Q: What is the target, and where is the binder meant to sit?

A: It is a CpcT/CpeT chromophore lyase from Bacteroidota. The site spans strands and loops, mixing aromatic and aliphatic side chains with lysines and arginines. All structures and binding outcomes here are computed, not measured.

Q: The target sequence is: MKKLAIHLLSAFLVLLVSANANGQNKDLDKLLSYMEGEFSSAKQAKKDSSFFAIYLGMHRIWKNEYKNEGWFYVEQALMTKKDKPYRQRIYHVYQNGNVFMSDIYLMENPMEYVGDVEKVQKLNRSDLTLKEGCTVFLIKESRKLYEGATKENTCKSTLRGASFATSIVKIKPKEIYSWDKGLDAEGNQVWGAEKEGYRFKKIKKK

The starting 80-residue minibinder is: DKKLTKKEKEEAFDIVFDILQSDDDGKESTEEAFKKLEKIMSPDDAKEISSFFDHVQNNGIDASDEDDVFFVLLQLLNRI

Folding the sequences together gives this model.
Amino acid sequence: MKKLAIHLLSAFLVLLVSANANGQNKDLDKLLSYMEGEFSSAKQAKKDSSFFAIYLGMHRIWKNEYKNEGWFYVEQALMTKKDKPYRQRIYHVYQNGNVFMSDIYLMENPMEYVGDVEKVQKLNRSDLTLKEGCTVFLIKESRKLYEGATKENTCKSTLRGASFATSIVKIKPKEIYSWDKGLDAEGNQVWGAEKEGYRFKKIKKK
Amino acid sequence: DKKLTKKEKEEAFDIVFDILQSDDDGKESTEEAFKKLEKIMSPDDAKEISSFFDHVQNNGIDASDEDDVFFVLLQLLNRI
Repeated sequence: MKKLAIHLLSAFLVLLVSANANGQNKDLDKLLSYMEGEFSSAKQAKKDSSFFAIYLGMHRIWKNEYKNEGWFYVEQALMTKKDKPYRQRIYHVYQNGNVFMSDIYLMENPMEYVGDVEKVQKLNRSDLTLKEGCTVFLIKESRKLYEGATKENTCKSTLRGASFATSIVKIKPKEIYSWDKGLDAEGNQVWGAEKEGYRFKKIKKK
Repeated sequence: DKKLTKKEKEEAFDIVFDILQSDDDGKESTEEAFKKLEKIMSPDDAKEISSFFDHVQNNGIDASDEDDVFFVLLQLLNRI
């Protein structure tokens, strides 16, 4: 009787631990699935002339090499000029407890990789440079919403007299919201959108 | 103020993008940008955009800032 009760309790504890591990991986996998794909702000740009129609490509890479984390090759370009991306990054997305992090890495000679995810997959992590202090910290705010921001005063910027950059991010099943701003030392905005951030709607693949 | 169409703003973006990606540098590149921009916007607006270009081109920025240059340019173009 006591030995059977002890074994049942031990088996129950193992199941609880396994359920927690699956729950954390499930939340990260959900976030990665929301982020993966191609997106456009064209709908926003039609409604508000102060926004451009921007392409955002979020291409999953190294999927077989790194489990329990996500790596993305990211391209941003005007929708009419996808061969001239104005921003190319590698995102590293991972989880620690209830917090999800998205680190930014910079690429050497990024124009060599335009539209070529297979070529990007041949890079090593050591070929990349971490953009220090610019990690986005997210939480799962609700069942279908992850949101967060950069830490205050850690992401440097010198453009237009800035001292810091900030990024506010909201991620939903079919939308990435991103509000990037430059702030001077006094906290005044000196670059970035003034009313709201960009709303990138996921594009259906044919 | 002269209001630019979205197409003219994208043309201005191309002017700056193409010059920054070329092997040219310094004041000559800044003057080229200004002259090309004057054809599609007011001299005051062209001066503002070319001054931003000059800051970027003459290495007044950190290498990590290069990642935000053109996003900042798009926002400047939306303000004019």

How do they meet?

A: Binder helix 1 lies against target Phe52, Leu78, Lys81 and Lys84, while helix 3 reaches target Arg160. Helix 4 covers target Tyr86, Leu159 and Trp191, and its aspartates pair with target Arg87, Arg89 and Lys131.

Q: What does F17E/D62Y/D65M do?

A: Predicted affinity decreases sharply, and no reliable pose emerges. Binder Phe17 originally rests on target Lys84, and Asp65 hydrogen-bonds to target Thr158, a role methionine is ill equipped to fill. Binder Asp62, in a loop, has no stable contact. The starting design remains the incumbent.

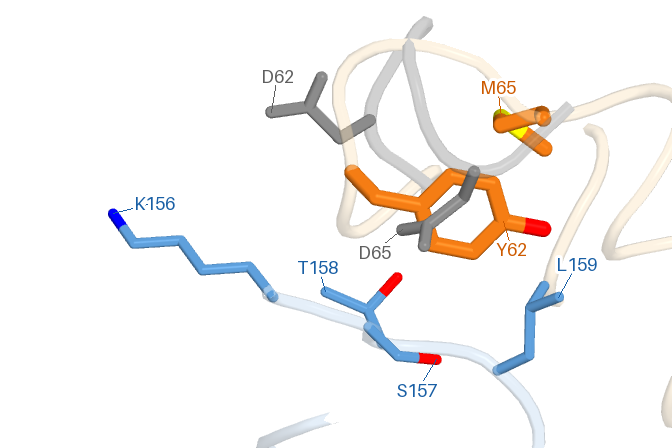
D62Y/D65M overlaid on the earlier pose, with old side chains gray, new ones orange, and target residues, including Thr158 and Leu159, blue. Dashes in these pictures mark polar contacts in a single prediction; the description keeps to bonds found in a majority of the models.

Q: And F13T/I61L/D67W/V72M?

A: This brings a large decrease in predicted affinity, with no dependable placement. Tryptophan cannot keep binder Asp67's salt bridges to target Arg89 and Lys131, and threonine probably covers target Leu78 and Tyr86 less well than binder Phe13.

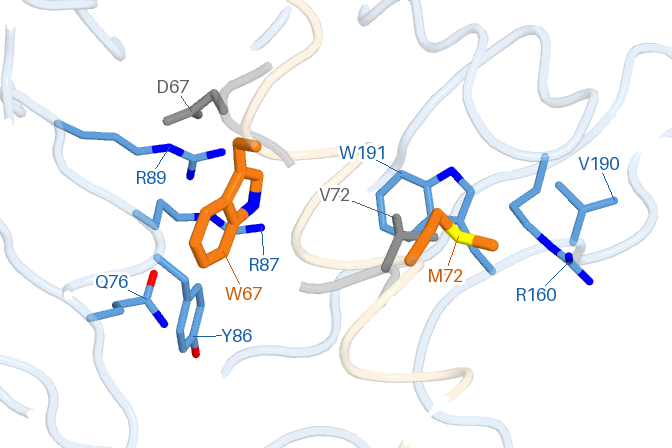
D67W/V72M overlaid on the earlier pose, near target Arg87, Arg89, Arg160 and Trp191.

Q: How does E10D/F52L/F71Y/L77F fare?

A: Its predicted affinity decreases steeply. Binder Tyr71 hydrogen-bonds to target Asp180 but gives up the phenylalanine's packing against target Tyr86, Arg87 and Tyr198. The shorter binder Asp10 leaves target Phe52, Leu78 and Thr80 for Lys81. Binder Leu52 still meets target Arg160, and Phe77 gains target Phe52, apparently without offsetting the losses.

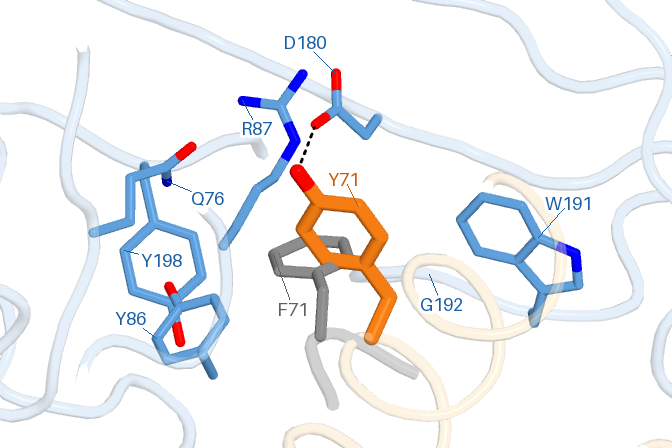
F71Y among target Tyr86, Asp180, Trp191 and Tyr198.

Q: What about F17W/D65S/F70M/V72Y?

A: Predicted affinity decreases greatly. Binder Trp17 extends to target Pro85 and Met111, and Met70 stays on target Tyr86. However, binder Ser65 loses the hydrogen bonding to target Thr158, and Tyr72 loses the valine's contact with target Arg160, which may outweigh the added packing.

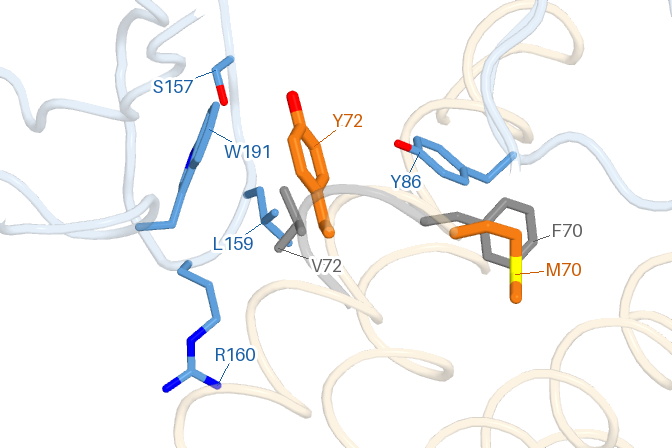
V72Y/F70M beside target Tyr86, Leu159 and Trp191.

Q: What happens with D14E/F71I/N78G?

A: Predicted affinity increases, and this candidate becomes the incumbent. On helix 4, Ile71 keeps only target Arg87 and Trp191 from the ring's broader contacts, and Gly78 loses a hydrogen bond to target Ser50. Binder Glu14 retains the salt bridge to target Lys81 but not Lys84. These losses do not explain the gain. A small resettling may help, since binder Phe17 now reaches target Pro85 and Tyr86, and Lys9 bonds to the backbone of target Ser49.

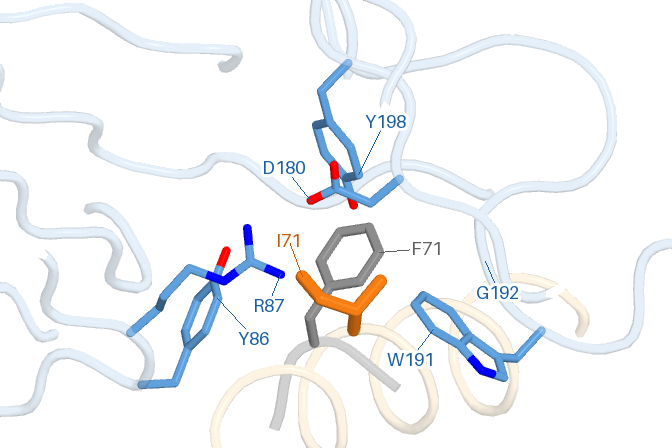
F71I with target Arg87, Asp180, Trp191 and Tyr198.

Q: On that background, what does E48V/F52Y/D65N/Q75R give?

A: A large decrease in predicted affinity, and an uncertain pose. Valine removes binder Glu48's salt bridge to target Arg160, which binder Phe52 also touches. With binder Asp65 neutralized and arginine replacing Gln75 beside target Gly192, the binder becomes less negative, plausibly a poor match for this basic site.

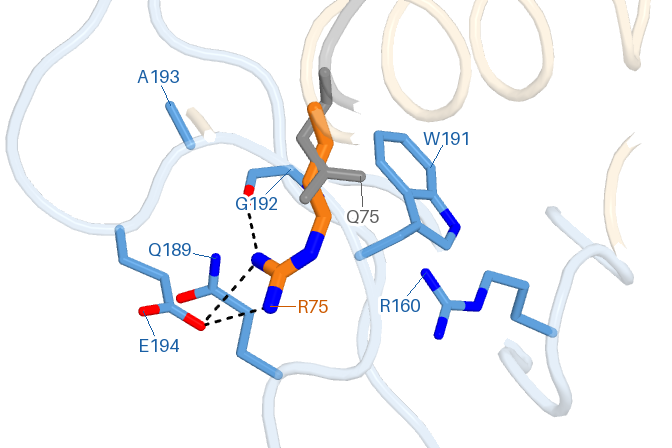
Q75R near target Arg160, Gly192 and Glu194.

Q: And K9H/D65Y/V72I?

A: Predicted affinity decreases markedly, with no trustworthy pose. The edits put at risk binder Lys9's bond to target Ser49, Asp65's bonding to target Thr158, and Val72's fit against target Leu159 and Trp191. Their effects cannot be separated.

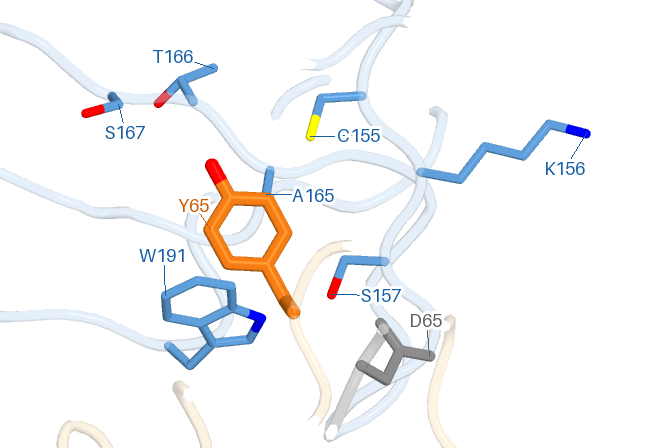
D65Y near target Lys156, Ser157 and Trp191.

Q: How about F13H/V72I/Q75R?

A: Here too predicted affinity decreases sharply, and the placement is unresolved. Isoleucine adds little bulk, but histidine makes binder position 13 more polar against target Leu78 and Tyr86, and arginine replaces a glutamine that hydrogen-bonds to target Glu194. Either could be costly.

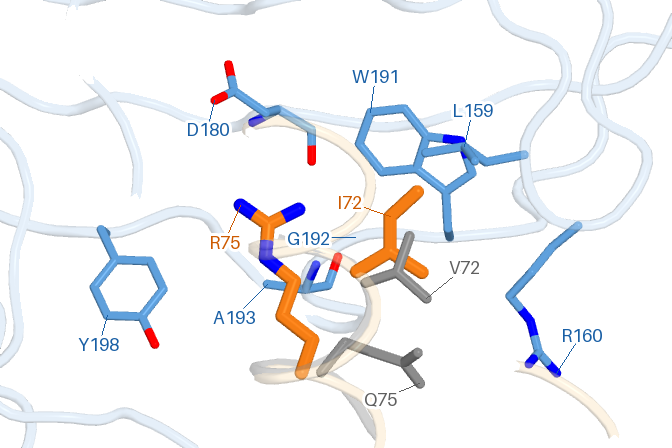
V72I/Q75R overlaid on the earlier pose, by target Leu159, Trp191 and Gly192.

Q: What comes of E10D/E14Y/D67E?

A: Predicted affinity is essentially unchanged, so the incumbent stays. Binder Asp10 keeps the bond to target Thr80, while Tyr14 trades a salt bridge with target Lys81 for a backbone hydrogen bond and wider packing. Binder Glu67 still pairs with target Arg89, though not Lys131. Gains and losses seem to balance.

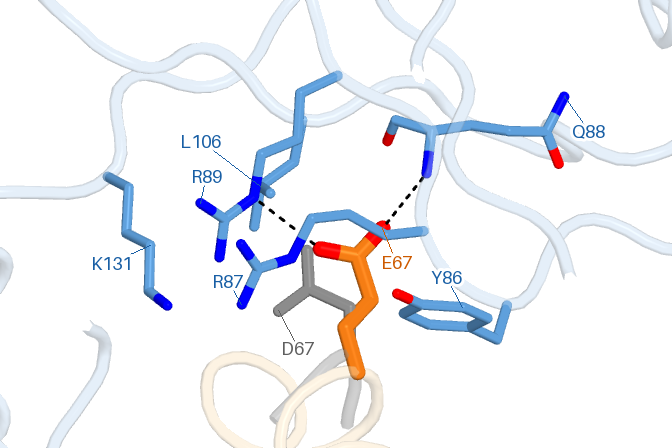
D67E beside target Arg87, Gln88, Arg89 and Lys131.

Q: And D18A/F52L/V72L/L74V?

A: The decrease in predicted affinity is large. Binder Ala18 loses the salt bridge to target Lys84, and Leu52 loses hold of target Arg160. Binder Leu72 keeps the same partners, but the smaller Val74 exchanges target Ile54 and Tyr86 for Tyr198. Losses across several helices probably add up.

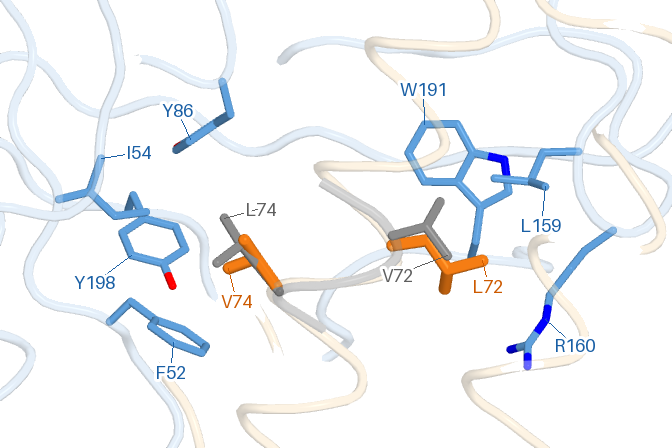
V72L/L74V among target Phe52, Ile54, Tyr86 and Trp191.

Q: What does S64Q/D65Y/D68V do?

A: It decreases predicted affinity heavily, leaving no credible pose. In the incumbent, this end of helix 4 is a polar anchor: Ser64's backbone bonds to target Lys131, Asp65 bonds to target Thr158, and Asp68 pairs with target Arg87, Arg89 and Lys131. Removing both carboxylates likely undoes it.

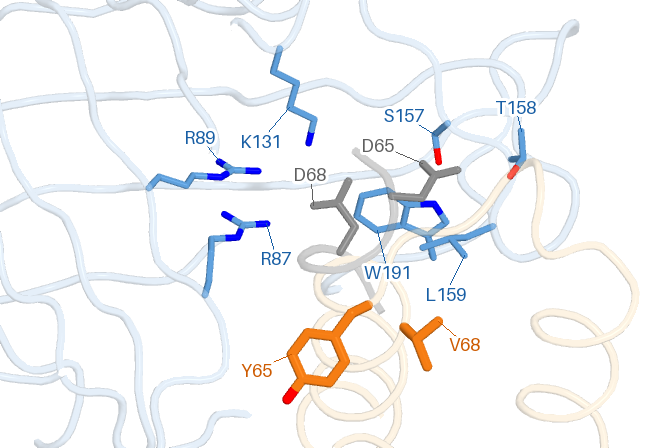
D65Y/D68V overlaid on the earlier pose, near target Arg87, Arg89, Lys131 and Thr158.

Q: How does F17Y/H55E/V72I/R79N compare?

A: Its predicted affinity increases, and these edits are carried forward. Binder Tyr17 keeps the ring's packing and adds a hydrogen bond to the backbone of target Pro85. On helix 3, where His55 has no lasting contact, Glu55 lies against target Leu159 and Arg160 and bonds to the latter's backbone. Binder Ile72 keeps the valine's partners, and Asn79 only grazes target Ser50. The new bonds may explain the gain, which comes even though binder Asp68 swaps its salt bridges for a hydrogen bond to target Ser157.

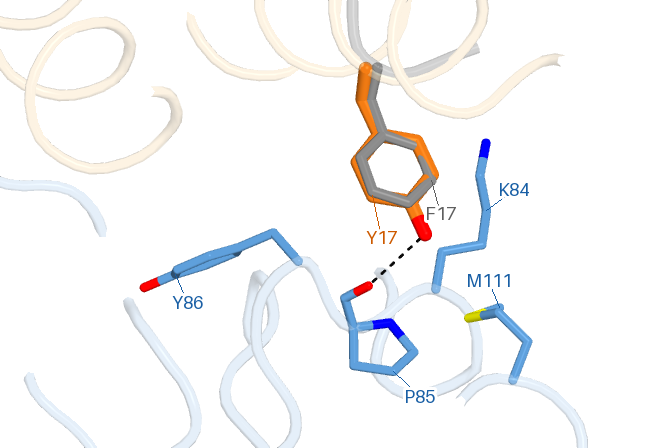
F17Y with target Lys84, Pro85 and Tyr86.

Q: From that incumbent, what about E48I/D65Q/D68Y/V69A?

A: Predicted affinity decreases drastically, without a settled pose. The binder loses the acids that engage target Arg160, Thr158 and Ser157. That seems likelier to matter than trimming binder Val69, which hardly reaches target Leu159.

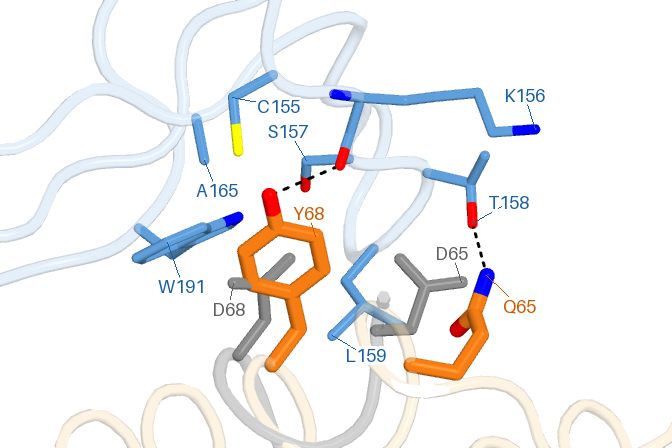
D68Y/D65Q near target Ser157, Thr158 and Trp191.

Q: And E66Q/D67N/D68H/L76E?

A: There is a steep decrease in predicted affinity, and the binder shifts. Its Asn67 touches target Tyr86 instead of pairing with Arg87, Arg89 and Lys131, and its His68 bonds to target Asp180 instead of Ser157. Binder Glu76 meets target Gly192, while Gln66 has no regular partner. Lost charge at the start of helix 4 may drive the movement.

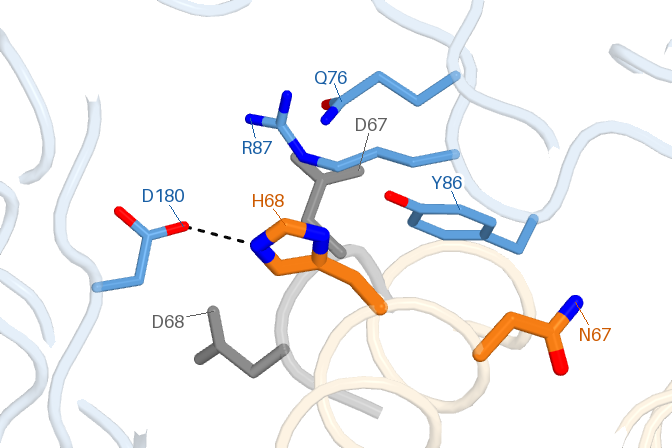
D68H/D67N with target Tyr86, Arg87 and Asp180, the old binder overlaid on the new pose.

Q: What happens with K6R/F13M/E55R/L74E?

A: Predicted affinity decreases severely, and no pose is convincing. Binder Lys6 is peripheral, but Glu74 would put charge where leucine meets target Phe52, Ile54 and Tyr86. Binder Arg55 would face the like-charged target Arg160, and Met13 removes an aromatic contact.

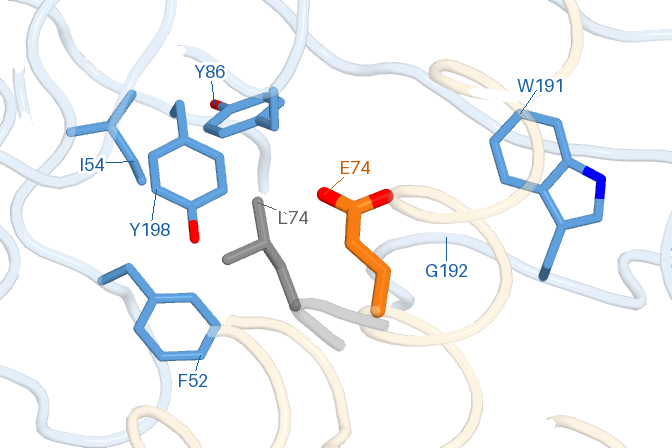
L74E among target Phe52, Ile54 and Tyr86.

Q: How about F13H/Y17H/D67E/D68T?

A: This candidate shows a large decrease in predicted affinity and cannot be placed reliably. Histidines probably cover target Leu78, Pro85 and Tyr86 less well than the larger rings. The helix 4 edits also alter the acids facing target Arg89 and Ser157.

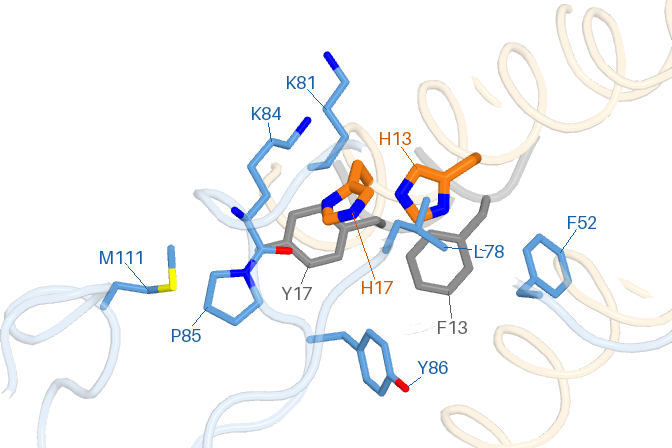
Y17H/F13H overlaid on the earlier pose, beside target Leu78, Pro85 and Tyr86.

Q: And F13I/D68L/F70M?

A: Predicted affinity decreases greatly, with the pose in doubt. Binder positions 13 and 70 both lose rings that rest on target Tyr86, and leucine's side chain cannot reproduce binder Asp68's hydrogen bond to target Ser157. Any of these could contribute.

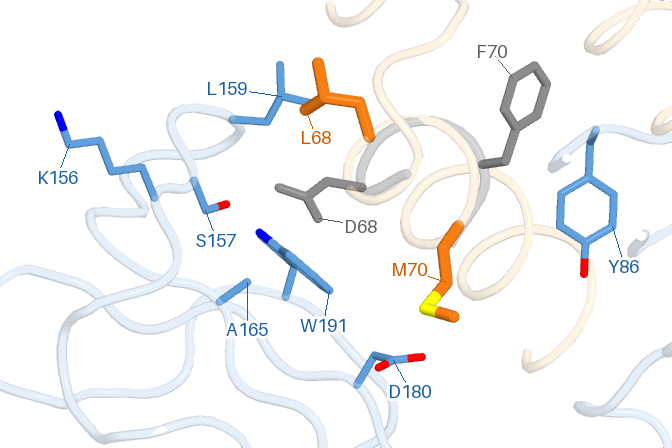
D68L/F70M overlaid on the earlier pose, near target Tyr86, Ser157 and Trp191.

Q: Which design is best overall?

A: The one carrying D14E/F71I/N78G and F17Y/H55E/V72I/R79N, with higher predicted affinity than the start and a confidently modelled interface. Its sequence is: DKKLTKKEKEEAFEIVYDILQSDDDGKESTEEAFKKLEKIMSPDDAKEISSFFDEVQNNGIDASDEDDVFIILLQLLGNI

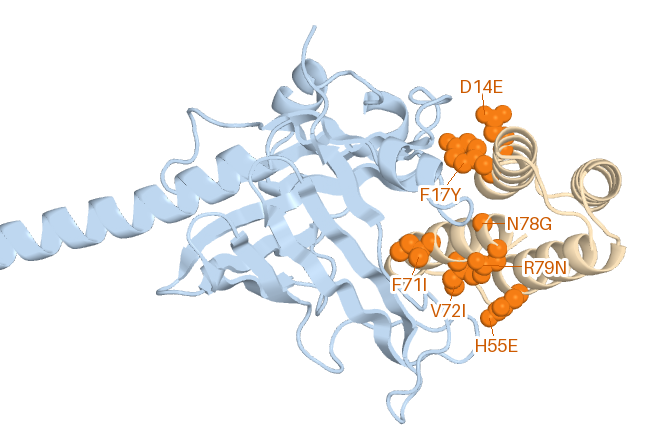
The final complex, with the target pale blue, the binder pale orange, and side chains that differ from the start as orange spheres.

Q: What does this target want from a binder?

A: The edits come in groups, so preferences at single positions are inferences. The predictions favor aromatic rings at binder positions 13, 17 and 70 around target Tyr86, with Leu74 alongside, and medium-sized aliphatic residues at binder positions 71 and 72 against target Trp191.

They also favor acids: binder Asp65 and Asp68 for target Thr158 and Ser157, a carboxylate at binder position 67 for target Arg89, and binder Asp18 for target Lys84. Binder Glu48, Phe52 and Glu55 together surround target Arg160.

They disfavor stripping those acids, adding positive charge near target Arg160, or putting charge into the hydrophobic patch. Every candidate that replaces binder Phe13, Asp65 or Asp68 has far lower predicted affinity.